Antibody Fv substitutions against a bacterial HTH cro/C1-type domain-containing protein

Our target is a bacterial HTH cro/C1-type domain-containing protein: MKNSIKVERARHDLTQEALAERLGVSRQTINSMEKGKYVPSTVLALKLADVFGVGVEALFALEESDWQKG

Here is the starting Fv, its heavy and light chains each numbered sequentially: VH: QVQLVQSGAEVKKPGASVKVSCKASGYTSTRIAINWMRQAPGQGLEWMGWIKKYLDRITYADKFQGRVTFTLDTSISTAYMELSRLRSDDTAVYYCARQDFGGRSDALDYWGQGTLVTVSS VL: DVVMTQSPLSLPVTLGQPASISCRSSQSLLRVNGITYLHWYLQKPGQSPQLLIYLASNRASGVPDRFSGSGSGTDFTLKISRVEAEDVGVYYCMQLLHKRYTFGQGTKLEIK

Here is the predicted structure of the unmutated complex.
């Protein structure tokens, strides 16, 4: 799954720590999401979208590998 | 109707400061940034920065860092831009504009009427 | 900073004819999940700028359908299918990539 978290965070001039604080998660969680190593829960994805003022589908996109066994 | 009404024209001497107000009305969204731009006579638009109160963030363009301050008084829906140590090349029309993240375009959709600031000795 | 370069800087047009304005960015305005952070503004004589096109291709409310925007990456185009007298003014592209916003130099559209 691709995401635009890093781009949107930078557009809002937020550090990973500042974003983590607003979402109630660790900075490491933000970093892992940005690198694609952690897929957020539905609630966390909706909170991210709300903070950035974008739709969830504009923040995350499926890849072919998301449909494949793996 | 959304409106942004700016304070009147000002004439200043070099070295002074100016504070321009921008009063907003006619909207209820809370995910609003106020952007400030200027336009020197016969020139194009120049972005000065934004204030996003809902994120407690302010960004100034590097050119103005250290000389400009943005504030927002939410109780009277009024944003302020203060520019210090004025020079003659700060003569311009100064604009405020609304950026509405609740609408998901993040465009500067409404602009104030502009405030002419003239800096001359 | 991202430099926005408009072409032409002066655009004389005959009434009823099409017009096209180019905007090029020094860095990709990358389509991240369908988002292209580029807007077009019109500043009519003696007025404040007004939003014309947002996110490269979407017309703002009240903008006639003779205006269209297109482009991707670094190259963007604003088109007017048939120029009317009310279209006179200076057109600006604006990028909102990262935290530092920049405008193009402006294109002055005039009726000849």
């Amino acid at each position: 799954m691709k995401n635009s978290i890093k781009v949107e965070r930078a557009r809002h001039d937020l550090t990973q720590e500042a974003l983590a604080e607003r979402l109630g998660v660790s900075r490491q969680t933000i970093n892992s999401m940005e690198k694609g190593k952690y897929v957020p829960s539905t609630v966390l994805a909706l909170k991210l979208a709300d903070v950035f003022g974008v739709g969830v589908e504009a923040l995350f996109a499926l890849e072919e590998s998301d449909w494949q066994k793996g | 109707q959304v409106q942004l009404v700016q304070s009147g024209a000002e004439v200043k001497k070099p070295g002074a400061s100016v504070k321009v107000s921008c009063k907003a009305s006619g909207y209820t969204s809370t995910r609003i940034a106020i952007n400030w731009m200027r336009q020197a006579p016969g020139q194009g638009l120049e972005w000065m920065g934004w204030i996003k109160k809902y994120l407690d963030r302010i960004t100034y363009a590097d050119k103005f860092q250290g000389r400009v301050t943005f504030t927002l008084d939410t109780s009277i829906s009024t944003a302020y831009m203060e520019l210090s140590r004025l020079r003659s090349d700060d003569t311009a029309v100064y604009y405020c504009a609304r950026q509405d993240f609740g609408g998901r375009s993040d465009a500067l959709d409404y602009w104030g009427q502009g405030t002419l600031v003239t800096v001359s000795s | 900073d991202v430099v926005m370069t408009q072409s032409p800087l002066s655009l004389p047009v005959t009434l009823g004819q099409p017009a096209s304005i180019s905007c090029r960015s020094s860095q990709s305005l990358l389509r991240v999940n369908g988002i292209t952070y580029l807007h077009w503004y019109l500043q009519k004589p003696g007025q404040s700028p007004q939003l014309l096109i947002y996110l490269a291709s979407n017309r703002a409310s009240g903008v006639p359908d003779r205006f269209s925007g297109s482009g991707s990456g670094t190259d963007f185009t604003l088109k007017i299918s048939r120029v009317e007298a009310e279209d006179v003014g200076v057109y600006y592209c604006m990028q909102l990539l990262h935290k530092r916003y920049t405008f193009g130099q402006g294109t002055k559209l005039e009726i000849k």

Every structure and binding change I describe is a computational prediction, not an observation.

1. In simulations of the complex, the heavy p.Asp56Ile + light p.Arg100Pro candidate is predicted to bind far less favorably than the starting Fv, which remains our working design. Heavy Asp56 only grazes target Arg22, and light Arg100 has no lasting contact, so lost contacts hardly explain this. The candidate cannot be placed reliably; perhaps proline distorts CDR-L3.

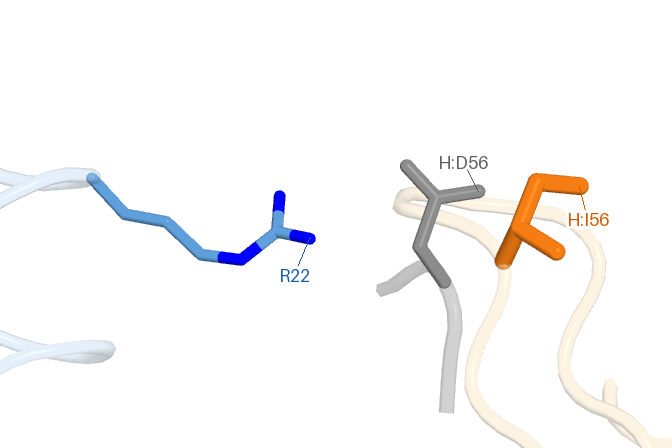
Heavy p.Asp56Ile is laid onto the earlier pose near target Arg22, with the old side chain gray, the new one orange and the target blue. Dashes in these pictures mark polar contacts in a single prediction; some don't hold up in repeat predictions, and the text doesn't count them.

2. For heavy p.Arg31His + heavy p.Arg104Ala, predicted affinity is sharply down. Heavy Arg31 forms a salt bridge with target Asp50 and hydrogen-bonds to its backbone, while heavy Arg104 rests against target Val54. The new binding geometry is uncertain, but mostly neutral histidine and tiny alanine would plausibly weaken these interactions.

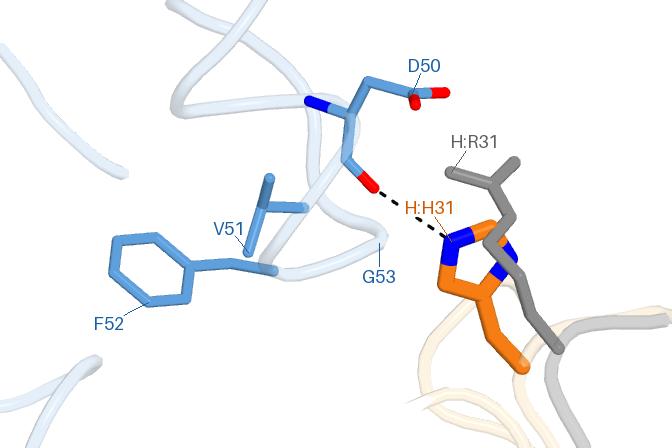
Heavy p.Arg31His is shown with target Asp50, Val51, Phe52 and Gly53.

3. With heavy p.Arg31His + heavy p.Asp56Glu, modelled association is disfavored relative to the working design. Again the arginine facing target Asp50 goes, while the acid near target Arg22 merely lengthens. I suspect the missing salt bridge, though there is no trustworthy pose to check.

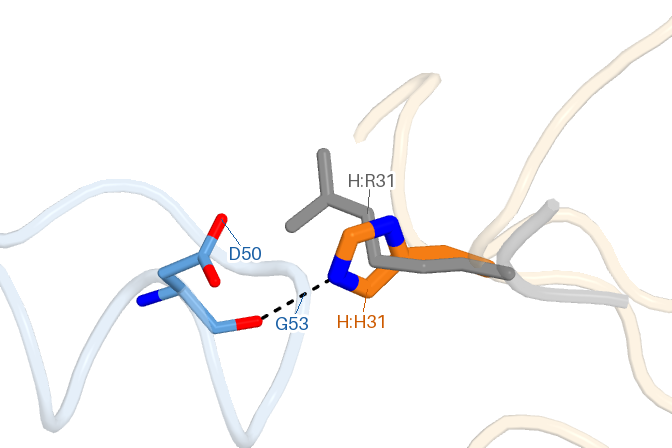
Heavy p.Arg31His appears beside target Asp50 and Gly53.

4. I'd call light p.Val32Leu + light p.Leu96Ile a big winner for predicted binding, and it becomes the working design. In CDR-L1, valine lies against target Ser4; the longer leucine also reaches target Lys2, Asn3, Phe60 and Ala61. Light position 96 keeps its backbone hydrogen bond to target Arg11. Better filling of a partly hydrophobic patch seems the likeliest explanation, although the substitutions come together and other contacts shift too.

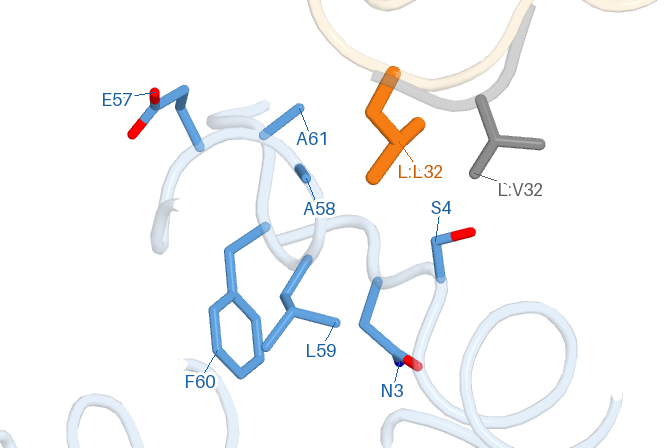
Light p.Val32Leu is shown with target Asn3, Ser4 and Glu57 through Ala61.

5. The computed effect of heavy p.Asp106Gln + light p.Tyr37Lys on binding, judged against the working design, is a reduction. Heavy position 106 trades its salt bridge with target Arg11 for a hydrogen bond. Light Tyr37 hydrogen-bonds to target Glu8 and leans on Arg11; lysine pairs with that glutamate but brings positive charge beside the arginine. Repulsion there may outweigh the new salt bridge.

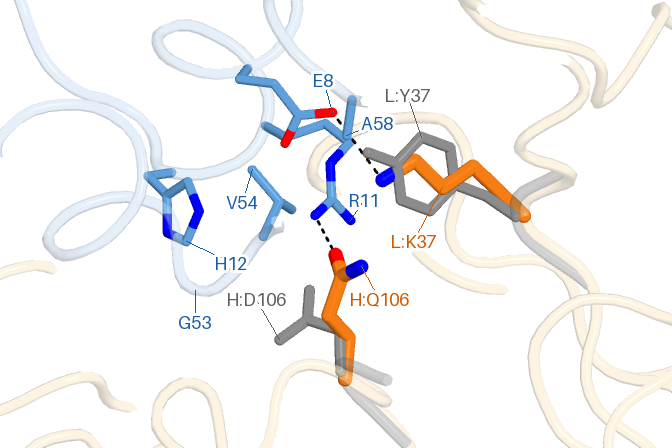
Light p.Tyr37Lys + heavy p.Asp106Gln appear with target residues including Glu8, Arg11 and Gly53.

6. In simulations, the heavy p.Asp106Gln + light p.Leu97Ala candidate is predicted to bind more favorably than the working design, and we carry both forward. Glutamine again replaces the salt bridge to target Arg11 with a hydrogen bond, and now also bonds to the backbone of target Gly53. Light position 97 scarcely meets the target before or after. This points to lysine as the previous candidate's problem, without proving that glutamine itself helps.

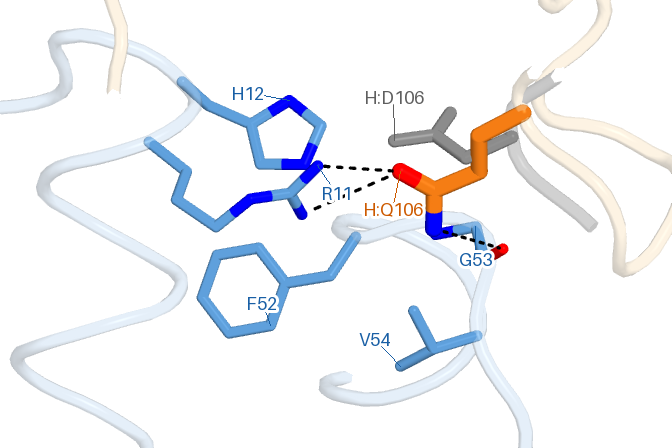
Heavy p.Asp106Gln is shown with target Arg11, His12 and Phe52 through Val54.

7. For heavy p.Tyr54Trp + light p.Asn33Gly, predicted affinity is up, and both enter the working design. Heavy position 54 keeps its backbone hydrogen bond to target Arg22, and the indole adds one to the backbone of target Val51. Glycine gives up asparagine's bonds to the target backbone at Glu57 and Phe60. Tryptophan may repay that loss, or glycine may ease the CDR-L1 turn.

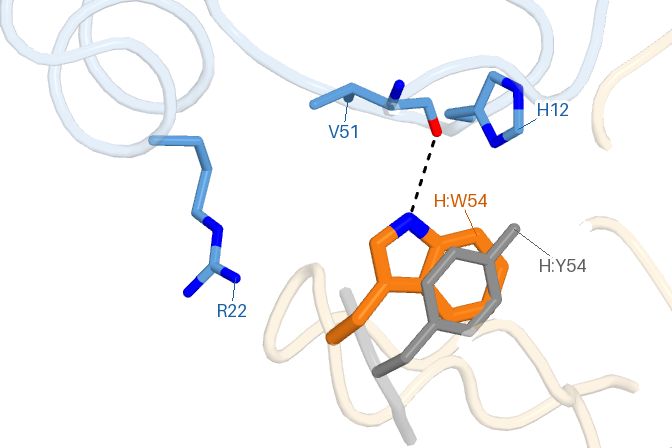
Heavy p.Tyr54Trp appears with target His12, Arg22 and Val51.

8. With heavy p.Leu55Tyr + light p.Ile35Tyr, modelled association is strongly disfavored relative to the working design. Heavy Leu55 sits against target His12 and Leu14, and light Ile35 against target Val54. The tyrosines keep these contacts and add hydrogen bonds, the heavy one to target His12 and Val51, the light one to target Gly55 and Glu57. However, heavy Trp54 loses its bond to target Val51, and light Lys99 leaves target Arg11. Crowding is possible, but the contacts don't explain so large a drop.

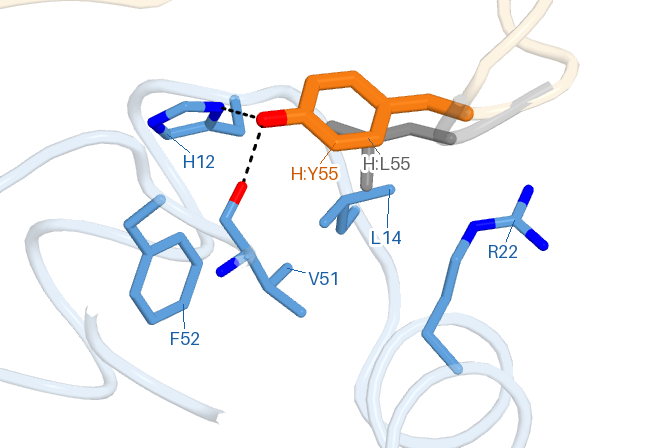
Heavy p.Leu55Tyr is shown with target residues including His12, Leu14 and Val51.

9. I'd call heavy p.Arg57Tyr + light p.Lys99Ser a loser for predicted binding. Both original side chains form salt bridges with target Asp13; their replacements still touch it but carry no charge. Light Arg100 steps in with a salt bridge of its own, apparently not enough, and heavy Leu55 slips off target His12 and Leu14.

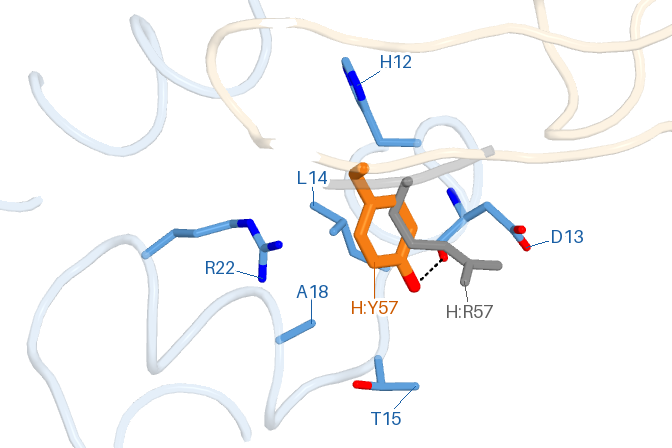
Heavy p.Arg57Tyr appears with target His12 through Thr15, Ala18 and Arg22.

10. The computed effect of heavy p.Trp50Leu + heavy p.Arg104Ile is a reduction in binding from the working design. Heavy Trp50 covers target His12 and Asp13, and heavy Arg104 lies along target Val54. Neither replacement holds a contact, which suggests that hydrophobic character is of little use here without reach.

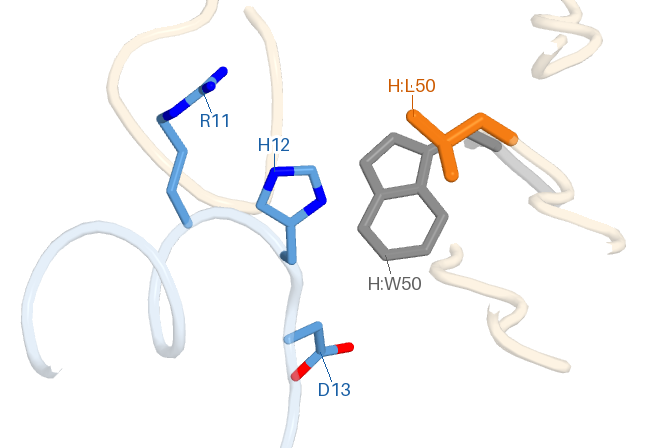
Heavy p.Trp50Leu is shown with target Arg11, His12 and Asp13.

11. In simulations, the heavy p.Arg31His + light p.Tyr37Trp candidate is predicted to bind about as favorably as the working design, which stays unchanged. Histidine exchanges the salt bridge to target Asp50 for hydrogen bonds and packing. Tryptophan loses tyrosine's hydrogen bonds to target Glu8 and Arg11, but stays against that arginine and reaches target Val54. So histidine can be accommodated here despite candidates 2 and 3, though opposing effects could be cancelling.

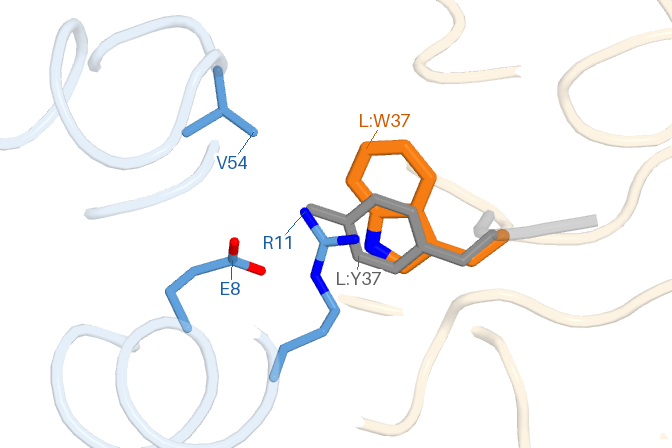
Light p.Tyr37Trp appears with target Glu8, Arg11 and Val54.

12. For heavy p.Arg104Ser + light p.Arg31Lys, predicted affinity is down. Lysine preserves light Arg31's contact with target Val7, whereas serine loses heavy Arg104's contact with target Val54. Every candidate that shortens this CDR-H3 arginine fares worse, so I infer that its length matters, although it never changes alone.

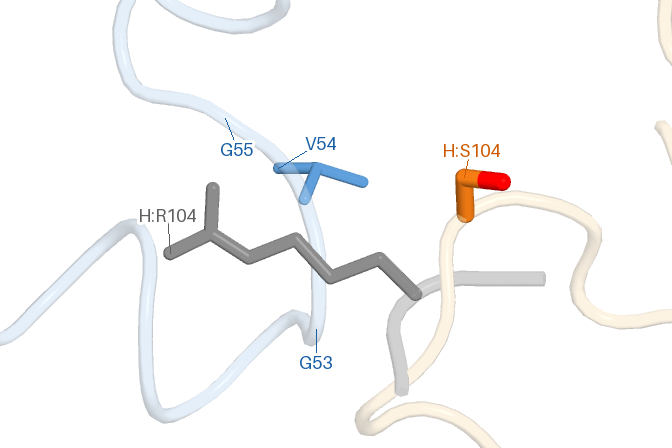
Heavy p.Arg104Ser is shown with target Gly53, Val54 and Gly55.

13. With heavy p.Trp54Ile + heavy p.Phe101Leu, modelled association is heavily disfavored relative to the working design. Isoleucine retains the backbone bond to target Arg22, but its side chain has no donor for target Val51. Heavy Phe101 nestles against target His12 and Gly53, while leucine only brushes the glycine. Either ring, or both, may provide a fit that smaller aliphatic groups cannot.

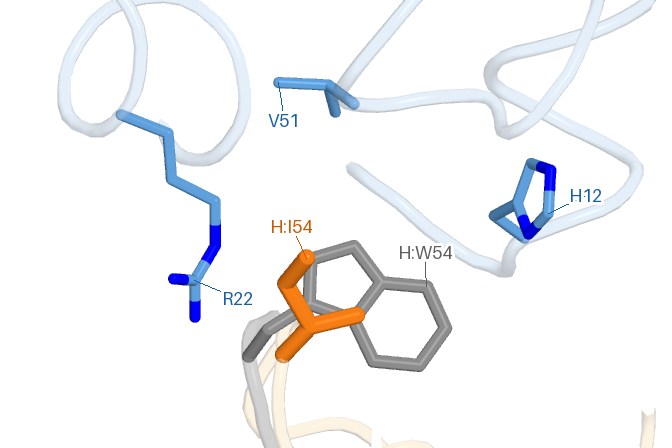
Heavy p.Trp54Ile appears with target His12, Arg22 and Val51.

14. I'd call heavy p.Arg57His + light p.Tyr37Arg a loser for predicted binding, by a wide margin. Histidine hydrogen-bonds to target Asp13 but forfeits the salt bridge and the contact with target Leu14. Light Arg37 replaces tyrosine's hydrogen bonds with a salt bridge to target Glu8, placing like charge beside target Arg11, which loses its bond to light Ile96. As with candidate 5, repulsion is a reasonable suspect.

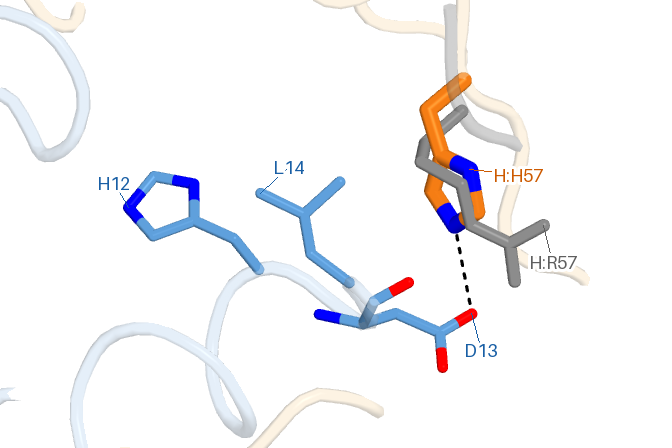
Heavy p.Arg57His is shown with target His12, Asp13 and Leu14.

15. The computed effect of heavy p.Trp50Asn + light p.Leu32Val on binding, judged against the working design, is a reduction. Asparagine loses tryptophan's hold on target His12 and Asp13. Valine still meets target Ser4, Phe60 and Ala61, but no longer Asn3, Ala58 or Leu59. Both probably leave less of the target's surface covered.

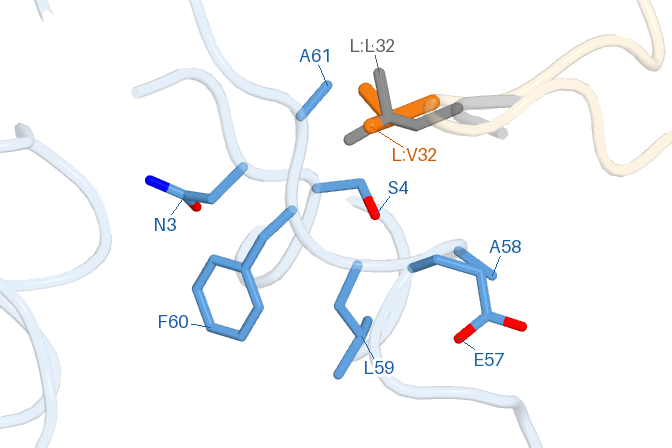
Light p.Leu32Val appears with target Asn3, Ser4 and Glu57 through Ala61.

The best design overall is candidate 7, predicted to bind far better than the start. It carries heavy p.Tyr54Trp + p.Asp106Gln and light p.Val32Leu + p.Asn33Gly + p.Leu96Ile + p.Leu97Ala: VH: QVQLVQSGAEVKKPGASVKVSCKASGYTSTRIAINWMRQAPGQGLEWMGWIKKWLDRITYADKFQGRVTFTLDTSISTAYMELSRLRSDDTAVYYCARQDFGGRSQALDYWGQGTLVTVSS VL: DVVMTQSPLSLPVTLGQPASISCRSSQSLLRLGGITYLHWYLQKPGQSPQLLIYLASNRASGVPDRFSGSGSGTDFTLKISRVEAEDVGVYYCMQIAHKRYTFGQGTKLEIK

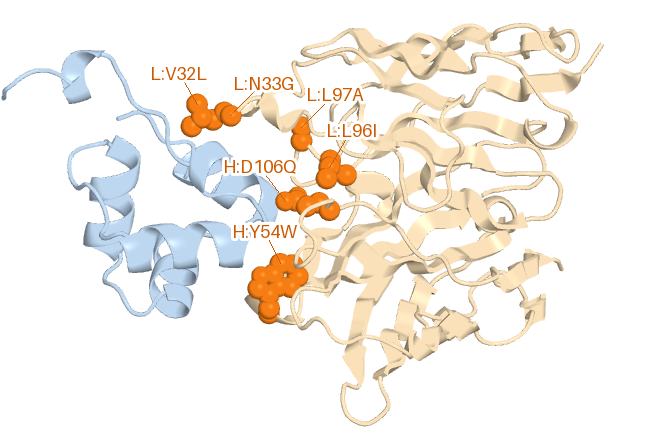
The whole final complex shows the target in pale blue, the binder in pale orange and side chains that differ from the start as orange spheres.

So what does this target want? Substitutions come in pairs here, so preferences at single positions are inferences. Around target His12 and Asp13, the predictions favor aromatic cover from heavy Trp50 and Phe101, with positive charge from heavy Arg57 and light Lys99 facing the aspartate. Around target Arg11, they favor an uncharged aromatic at light 37 and accept a neutral hydrogen-bonding glutamine at heavy 106.

They also favor reach: light Leu32 spanning target Asn3, Ser4 and Ala58 through Ala61, heavy Trp54 donating to the backbone of target Val51, and heavy Arg104 extending to target Val54. Opposite target Asp50, arginine at heavy 31 is the safer choice, with histidine tolerated in one setting.

The predictions weigh against positive charge at light 37, shrinking these large contact residues, and tyrosines together at heavy 55 and light 35, where extra hydrogen bonds come with much poorer modelled binding.